# Designing a nanobody against RuvA

The target is the Holliday junction branch migration complex subunit RuvA, from Bacillota.

Target sequence: MIEFIIGDIVDIKEDFTIIQNNNIGYKVFSSSNSLRNLEIGKKNQMIYTQLNVREDGLFLFGFITEEEMEMFNLLLRVSKIGPKIGIGILSALNPNQLKLAIMNKDIFTLCKAPGIGKKTAERIVLELKDRIDINIELEIENINSINNGHDEAIEALISLGYSRFEVERSIRNLDVENMEVEEIIRNALKKLSKN

Starting nanobody, numbered sequentially rather than by an antibody scheme: QVQLVESGGGLVQAGGSLRLSCAASGFTISNRLVWWYRQAPGKEREWVAAILVNGALIWYADSVKGRFTISRDNAKNTVYLQMNSLKPEDTAVYYCNVLVAGPGRPVEDYWGQGTQVTVSA

Computed backbone of the complex, before any changes:
Amino acid sequence: MIEFIIGDIVDIKEDFTIIQNNNIGYKVFSSSNSLRNLEIGKKNQMIYTQLNVREDGLFLFGFITEEEMEMFNLLLRVSKIGPKIGIGILSALNPNQLKLAIMNKDIFTLCKAPGIGKKTAERIVLELKDRIDINIELEIENINSINNGHDEAIEALISLGYSRFEVERSIRNLDVENMEVEEIIRNALKKLSKN
Amino acid sequence: QVQLVESGGGLVQAGGSLRLSCAASGFTISNRLVWWYRQAPGKEREWVAAILVNGALIWYADSVKGRFTISRDNAKNTVYLQMNSLKPEDTAVYYCNVLVAGPGRPVEDYWGQGTQVTVSA
Repeated sequence: MIEFIIGDIVDIKEDFTIIQNNNIGYKVFSSSNSLRNLEIGKKNQMIYTQLNVREDGLFLFGFITEEEMEMFNLLLRVSKIGPKIGIGILSALNPNQLKLAIMNKDIFTLCKAPGIGKKTAERIVLELKDRIDINIELEIENINSINNGHDEAIEALISLGYSRFEVERSIRNLDVENMEVEEIIRNALKKLSKN
Repeated sequence: QVQLVESGGGLVQAGGSLRLSCAASGFTISNRLVWWYRQAPGKEREWVAAILVNGALIWYADSVKGRFTISRDNAKNTVYLQMNSLKPEDTAVYYCNVLVAGPGRPVEDYWGQGTQVTVSA
């Protein structure tokens, strides 16, 4: 089994990247969240992978973070959820959003993923609620050391499920030095909800 | 229906304490962004405290830091604001706000009707 690939990002398409290692280009299918955080030409990029063996071929699925790969593996344990649907869920919801939706039994949020209806969303909650790693307590310890409003707003938006890249883009043009954390978060959410 | 109900307000002498509660029904608040705001007569609404992700992120406005403590009880679907060392300038209507947001969902902004806190000199 291939656990990860370290290599150079040669190409990025809508639903896969090509990562080159030792003159071999690997086609790695991924979520849009992972793909948005890759750059063509990036060297020594690590991608966590899972090999999927099908009648019609071998497919590599991969993610930039171990957390997203872990959530992908958990999703695959749910009946009727294969790799394509799992990628679709993680494209609609990053790992933090997915964990929160499952913990909160938020069927509405889960149903926003392509191919996920009410019954499937309820199954996801039922089968995964007791398997979700509750690292929220560890995040509390790390986050409570942050001591300015800009960094606090970034951490809040990441905890709501946005990527660091999206968050940093959303606040780039804000006058954050003259804004309180509440203002930064609300203005950033206006931008994030539009795009 | 989604509803937020604040309680625990009242009249208190300066230096006293009050505990406000924000009880939610119709949705779960355990991992949502919850704000406490206040509005004094003739003044703009201002935030005072916030909590997110089972207490992973907690903020206080400078005017209340060290005196107010925000917490939550997920079993009761309730967020609390413990207010100690109250001052007359803390007199206001206190509002609970729940902000529901995330990639691929609309921002939803829920407010309670407020609870009056009056601090006498």

Every structure and binding effect described here is a computer prediction, not a measurement.

## Round 1

The binder receives phenylalanine in place of Ala56 (CDR2) and glutamate in place of Gly104 (CDR3). Predicted affinity is essentially unchanged, so neither stays. Alanine rests against target Ile140, whereas the ring only grazes Ile140 and Asn144 as the binder repositions. Residue 104 has no lasting partner either way.

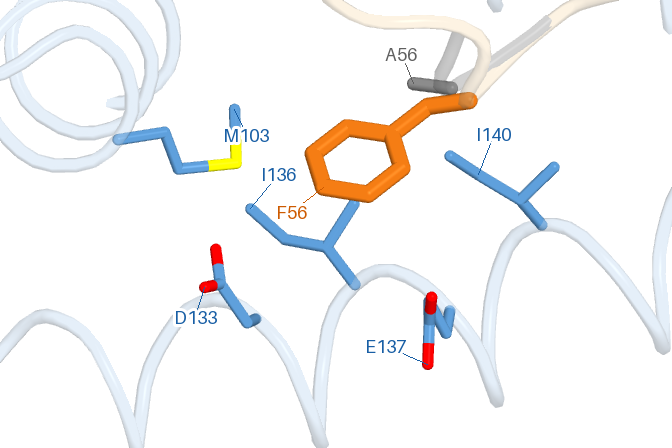
Phenylalanine in place of Ala56 near target Ile140, with the old side chain gray, the new one orange and target residues blue. Here and below, any dashes link polar atoms that lie close in one sampled model; the text follows the consensus of the predictions, so the two can differ.

## Round 2

With tyrosine in place of Arg32 (CDR1) and phenylalanine in place of Leu57 (CDR2), predicted affinity rises, and this becomes the working design. Phe57 keeps leucine's contacts with target Glu155 and Ala156 and adds Glu152, although the binder moves and its Trp47 loses a hydrogen bond to target Glu180. Neither residue at 32 engages the target. Broader coverage of the helix may explain the gain, but the substitutions are not separated.

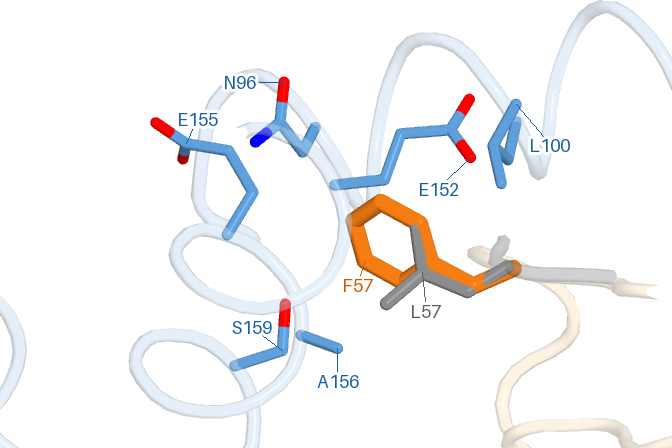
Phenylalanine in place of Leu57 beside target Glu152, Glu155 and Ala156.

## Round 3

Tyrosine in place of Phe57, with tyrosine in place of Asn97 (CDR3), is expected to hurt, and both are dropped. Tyr57 no longer reaches target Glu152. Target Arg186 loses its hydrogen bond from residue 97 and its salt bridge with binder Asp109, which probably outweighs new contacts elsewhere.

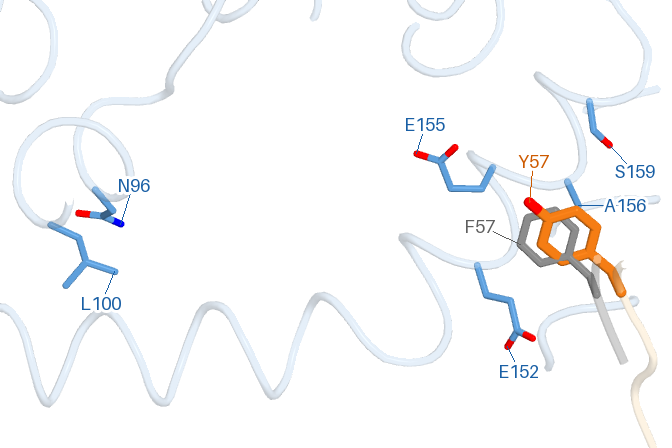
Tyrosine in place of Phe57 near target Glu152, Glu155 and Ala156.

## Round 4

Aspartate in place of Leu33 (CDR1) is disfavored by the calculation, so leucine stays. Leucine lightly touches target Leu160 and Ile185; aspartate brushes only Leu160, and the binder shifts. A charge beside these hydrophobic residues is probably costly to strip of water.

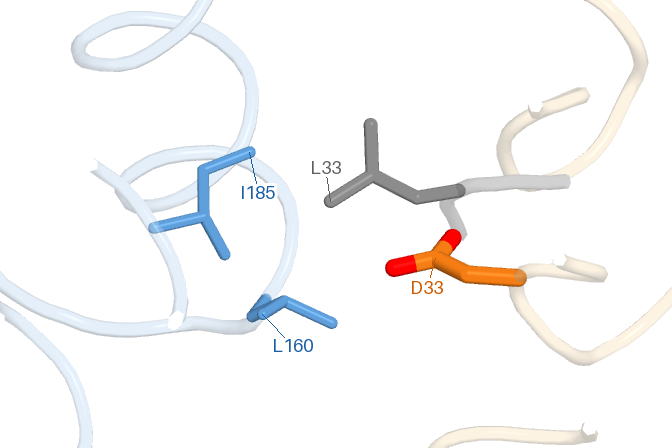
Aspartate in place of Leu33 near target Leu160 and Ile185.

## Round 5

CDR2 takes valine in place of Leu52 and leucine in place of Asn54. Predicted affinity holds level, and the working design stands. The shorter valine gives up target Leu160 and most of its contact with Ala156. Residue 54, formerly just touching target Ser159, now lies against target Leu100 and Asn104. Gains and losses may cancel.

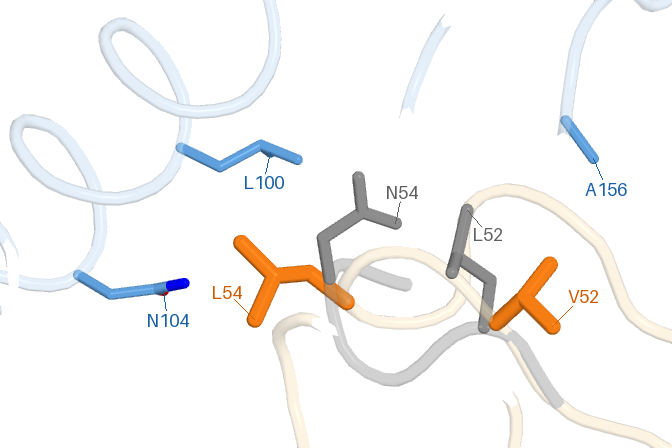
Valine in place of Leu52 and leucine in place of Asn54, with target Ala156, Leu100 and Asn104.

## Round 6

With aspartate in place of Asn97 and tyrosine in place of Asp109, both in CDR3, predicted affinity is lower, and neither is kept. The original residues hold target Arg186 by a hydrogen bond and a salt bridge. In the altered pose, Asp97 hardly reaches it and Tyr109 merely leans on it, apparently a poor exchange.

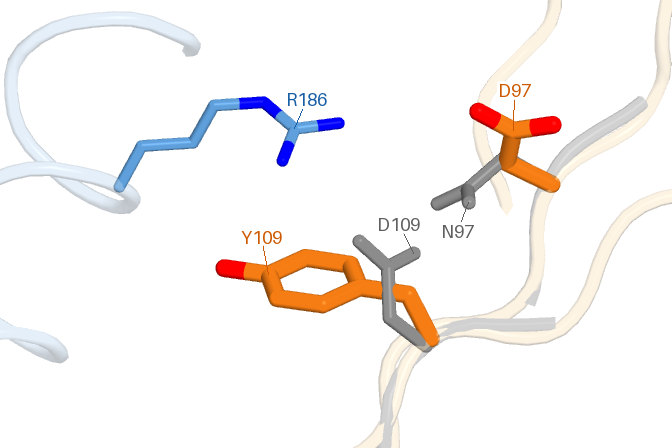
Aspartate in place of Asn97 and tyrosine in place of Asp109 around target Arg186.

## Round 7

A variant with glutamate in place of Gly55 (CDR2) and asparagine in place of Pro103 (CDR3) is expected to be a weaker binder and is set aside. Proline sits against target Gly161 and Tyr162, while asparagine finds no partner, a plausible cause of the drop. Residue 55 stays clear of the target throughout.

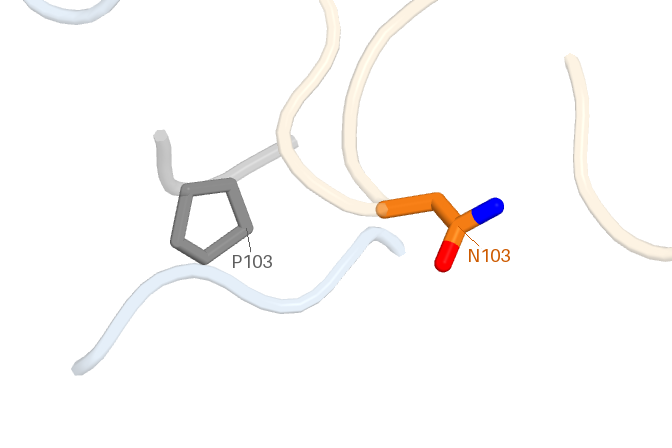
Asparagine in place of Pro103, with no target residue close enough to show.

## Round 8

Tryptophan in place of Asn31 (CDR1) and methionine in place of Leu52 leave predicted affinity about where it was, and are not retained. As the binder resettles, residue 31 trades a hydrogen bond to the backbone of target Ser159 for contact with target Leu100 and Asn104. Methionine, also hydrophobic, reproduces leucine's contacts with target Ala156 and Leu160.

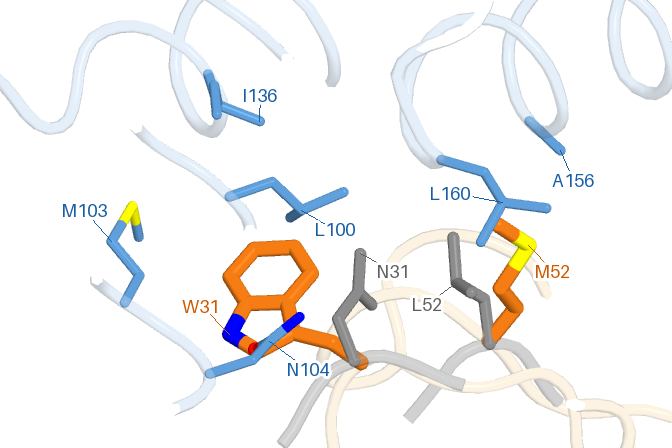
Tryptophan in place of Asn31 and methionine in place of Leu52, with target Leu100, Asn104, Ala156 and Leu160.

## Round 9

CDR3 takes phenylalanine in place of Pro103 and leucine in place of Arg105. The pair is favored by the calculation and joins the working design.

The binder reorients. Residue 103 leaves target Gly161 and Tyr162 for Asn33, Arg36 and Asn94, and its backbone hydrogen-bonds to target Gln97. Residue 105, previously unengaged, meets target Ala92 and Lys112, and both new residues form backbone hydrogen bonds with target Lys194. Binder Val2 and Phe27 reach target Phe108, and binder Tyr32 now bonds to target Asp106. The gain probably reflects this wider interface.

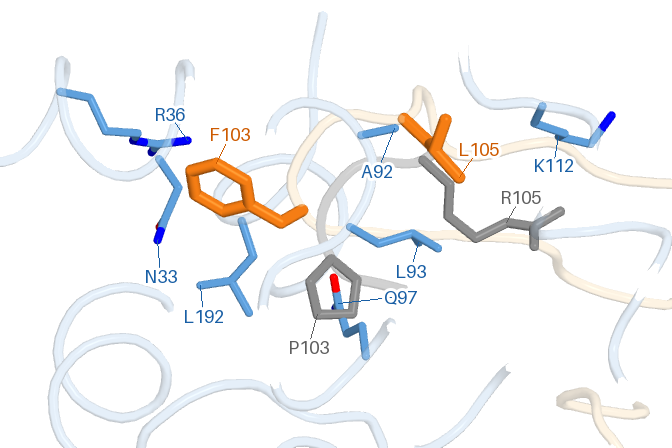
Phenylalanine in place of Pro103 and leucine in place of Arg105, among target Asn33, Arg36, Ala92 and Lys112.

## Round 10

With phenylalanine in place of Gly26 (CDR1) and glutamate in place of Tyr110 (CDR3), predicted affinity falls sharply, and both are discarded. Tyr110 lies against target Phe108 and hydrogen-bonds to target Lys112. Glutamate does neither, despite a charge complementary to lysine, and binder Val100 loses the same partners. Residue 26 forfeits only a faint touch on Phe108, so the missing tyrosine is the likelier cause.

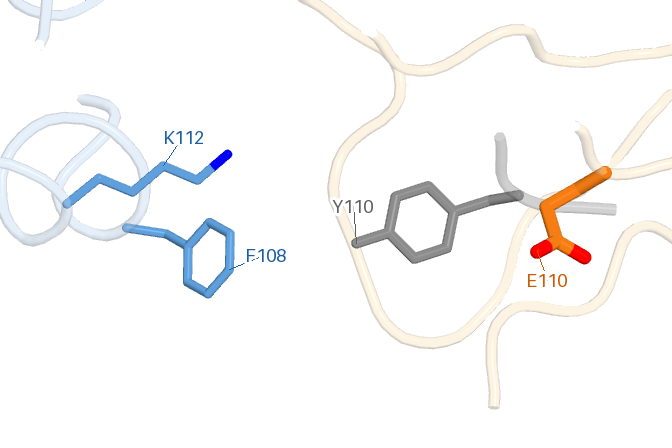
Glutamate in place of Tyr110 near target Phe108 and Lys112.

## Round 11

Tyrosine in place of Phe103, with proline in place of Gly104, is expected to hurt, so the working design stands. Tyr103 gains hydrogen bonds to target Arg36 and Glu166. Proline touches target Ser91 and Ala92 but, lacking an amide hydrogen, loses glycine's backbone bond to Ala92. The loop's backbone bonds to target Ser193 and Lys194 also vanish, suggesting that its shape matters more than the added bonds.

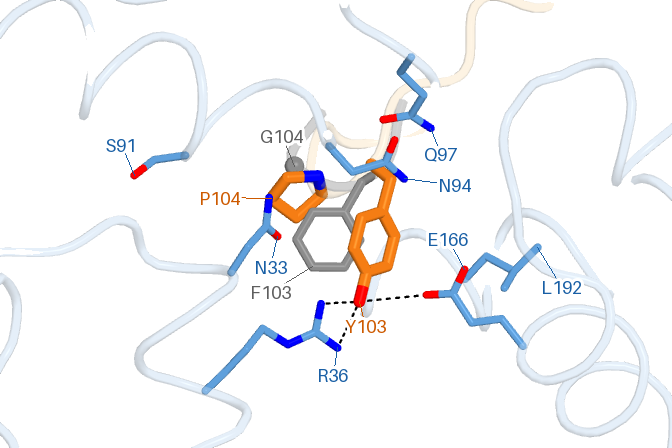
Tyrosine in place of Phe103 and proline in place of Gly104, with target Arg36, Ser91 and Glu166.

## Round 12

Given phenylalanine in place of Tyr32 and aspartate in place of Asn97, the nanobody is expected to be a much weaker binder, and neither is adopted. Asp97 converts a hydrogen bond with target Arg186 into a salt bridge. However, Tyr32 bonds to target Asp106 and Thr109 and touches Phe108, whereas phenylalanine disengages. Binder Val2, Phe27 and Val100 also leave Phe108. The hydroxyl may anchor this patch, though Asp97 could share the blame.

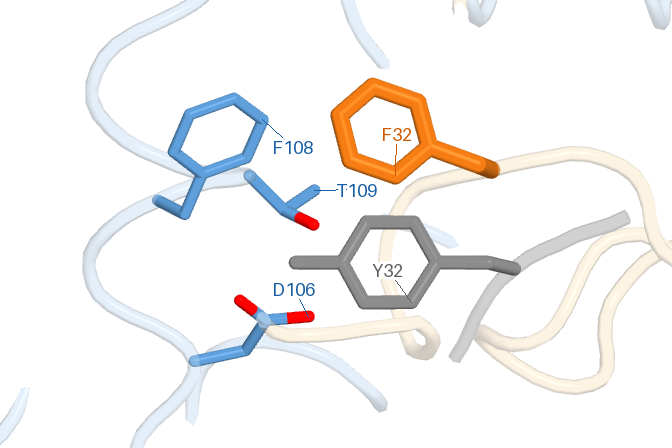
Phenylalanine in place of Tyr32 near target Asp106, Phe108 and Thr109.

## Round 13

With alanine in place of Gly102 (CDR3), predicted affinity is higher, and alanine enters the working design. The residue's backbone hydrogen bond switches from target Ser193 to Tyr162. No side-chain contact is gained, so the methyl group may act by restricting the loop to a useful shape.

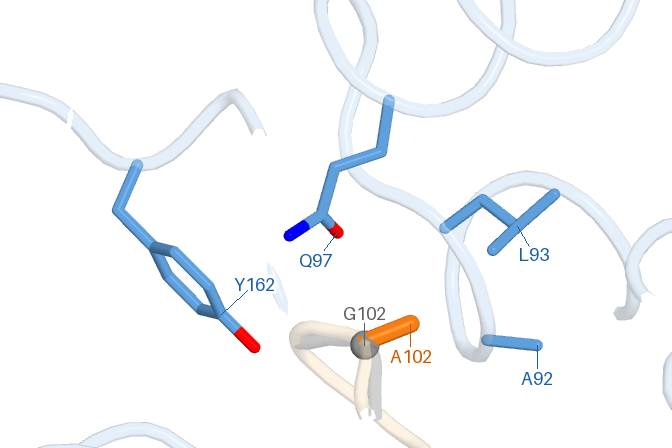
Alanine in place of Gly102 near target Ala92, Leu93, Gln97 and Tyr162.

## Round 14

In CDR2, tyrosine in place of Leu52 and asparagine in place of Val53 are together expected to help, and both are carried forward. Tyr52 keeps contact with target Leu160, exchanges Ala156 for Ser159, and hydrogen-bonds to that serine's backbone. Residue 53 stays marginal, skimming Ser159 instead of Leu160. The bond, unavailable to the leucine, valine or methionine side chains, is a plausible source of the gain.

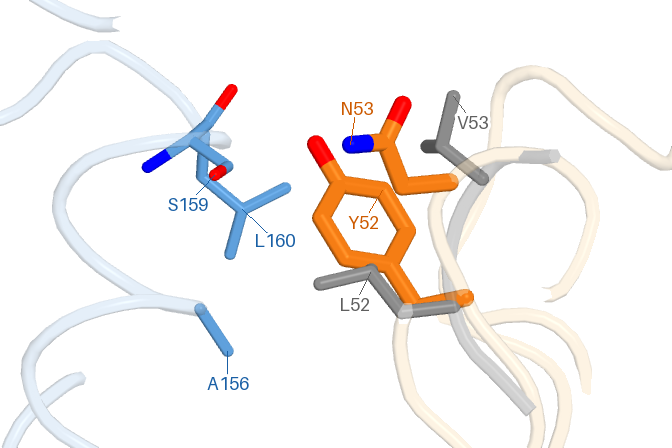
Tyrosine in place of Leu52 and asparagine in place of Val53, beside target Ala156, Ser159 and Leu160.

## Round 15

Serine in place of Phe27 (CDR1), with isoleucine in place of Leu99 (CDR3), is strongly disfavored by the calculation, and both are dropped. Serine still touches target Phe108 but offers far less surface, and binder Val2 loses that contact. Residue 99 moves from target Leu189 to Arg186, and binder Asn31 releases target Asn104. Poorer hydrophobic fit at either site could be responsible.

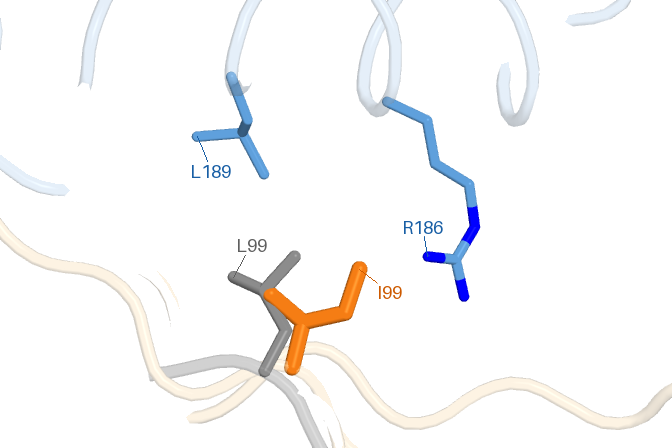
Isoleucine in place of Leu99 near target Arg186 and Leu189.

## Round 16

With phenylalanine in place of Ala102 and leucine in place of Phe103, predicted affinity falls, and the working design is unchanged. Phe102 adds contacts with target Leu93, Gln97 and Thr109, but Leu103 abandons target Ser32, Asn33 and Arg36 while picking up Tyr162. The ring seems more useful at 103.

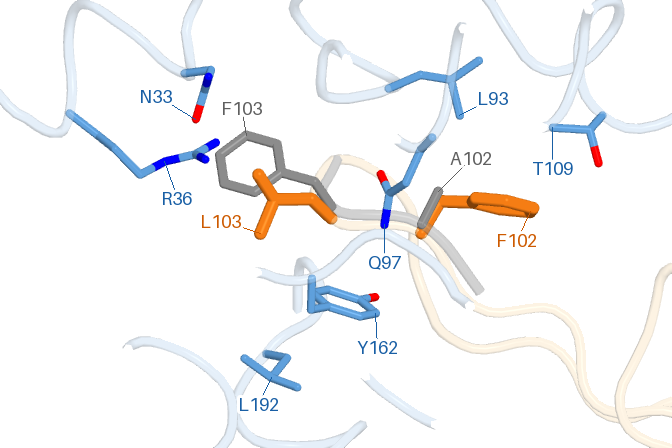
Phenylalanine in place of Ala102 and leucine in place of Phe103, with target Asn33, Arg36, Leu93 and Gln97.

## Round 17

Arginine in place of Tyr52 and glutamine in place of Ala102 are expected to hurt severely, and are rejected. The original residues bond to target Ser159 and Tyr162, respectively. The variant cannot be placed reliably on the target, so contacts cannot explain the loss.

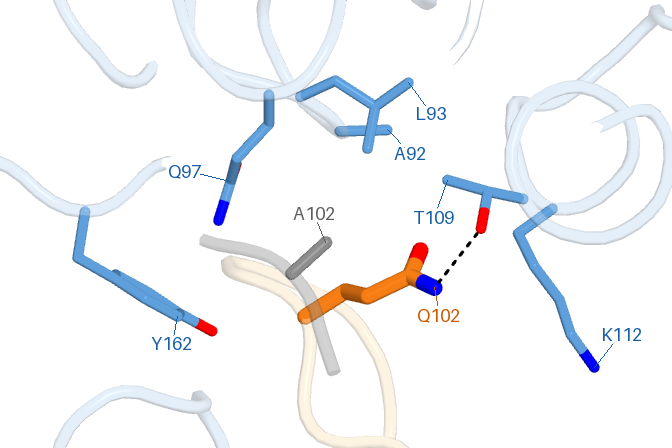
Glutamine in place of Ala102, with target Ala92, Leu93, Gln97 and Tyr162.

## Round 18

With asparagine in place of Phe57 and glutamate in place of Ala102, predicted affinity is far lower, and neither is kept. Phe57 covers target Glu155, Ala156 and Ser159, but the variant's binding arrangement is too uncertain to compare. As in round 17, an aromatic residue is removed while 102 becomes larger and polar, so either could be the cause.

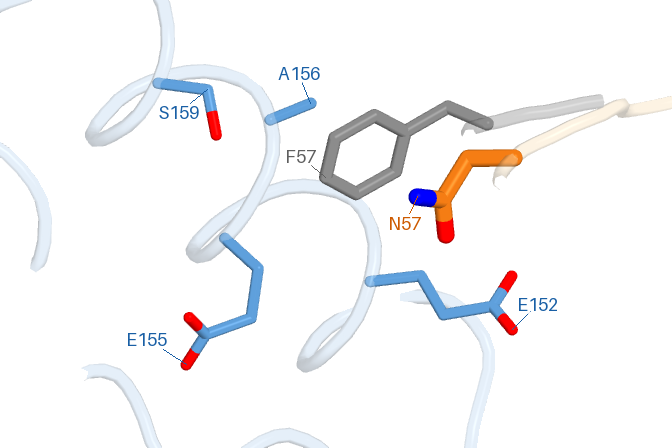
Asparagine in place of Phe57, overlaid on the earlier pose beside target Glu155, Ala156 and Ser159.

## What the target asks of a binder

The best design is the one from round 14, carrying Tyr32, Tyr52, Asn53, Phe57, Ala102, Phe103 and Leu105. Its interface is confidently modelled, and its predicted affinity is far higher than at the start.

Final sequence: QVQLVESGGGLVQAGGSLRLSCAASGFTISNYLVWWYRQAPGKEREWVAAIYNNGAFIWYADSVKGRFTISRDNAKNTVYLQMNSLKPEDTAVYYCNVLVAAFGLPVEDYWGQGTQVTVSA

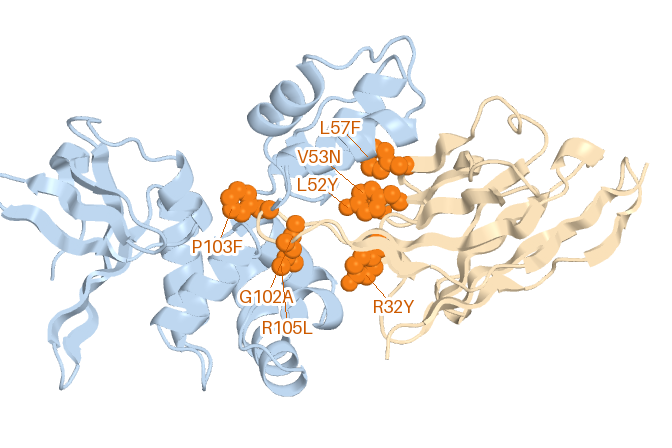
The final complex, with the target pale blue, the binder pale orange and side chains differing from the start as orange spheres.

The predictions favor aromatic binder residues around target Phe108: Phe27, plus Tyr32 and Tyr110, which also hydrogen-bond to target Asp106 and Lys112, respectively. Along the target helix from Glu152 to Leu160, they favor binder Tyr52 and Phe57 beside the unchanged Trp59. Target Arg186 takes polar partners in binder Tyr37, Asn97 and Asp109, while nearby Leu189 takes hydrophobic ones such as binder Leu99.

In CDR3, the preferred pattern is alanine at 102, phenylalanine at 103, glycine at 104 and leucine at 105, with the backbone free to hydrogen-bond to the target.

The calculations argue against aspartate at binder position 33, bulky residues at 102, proline at 104, removing the rings around target Phe108, and disturbing the partners of target Arg186. Most of these lessons are inferred from paired substitutions; only positions 33 and 102 are changed alone.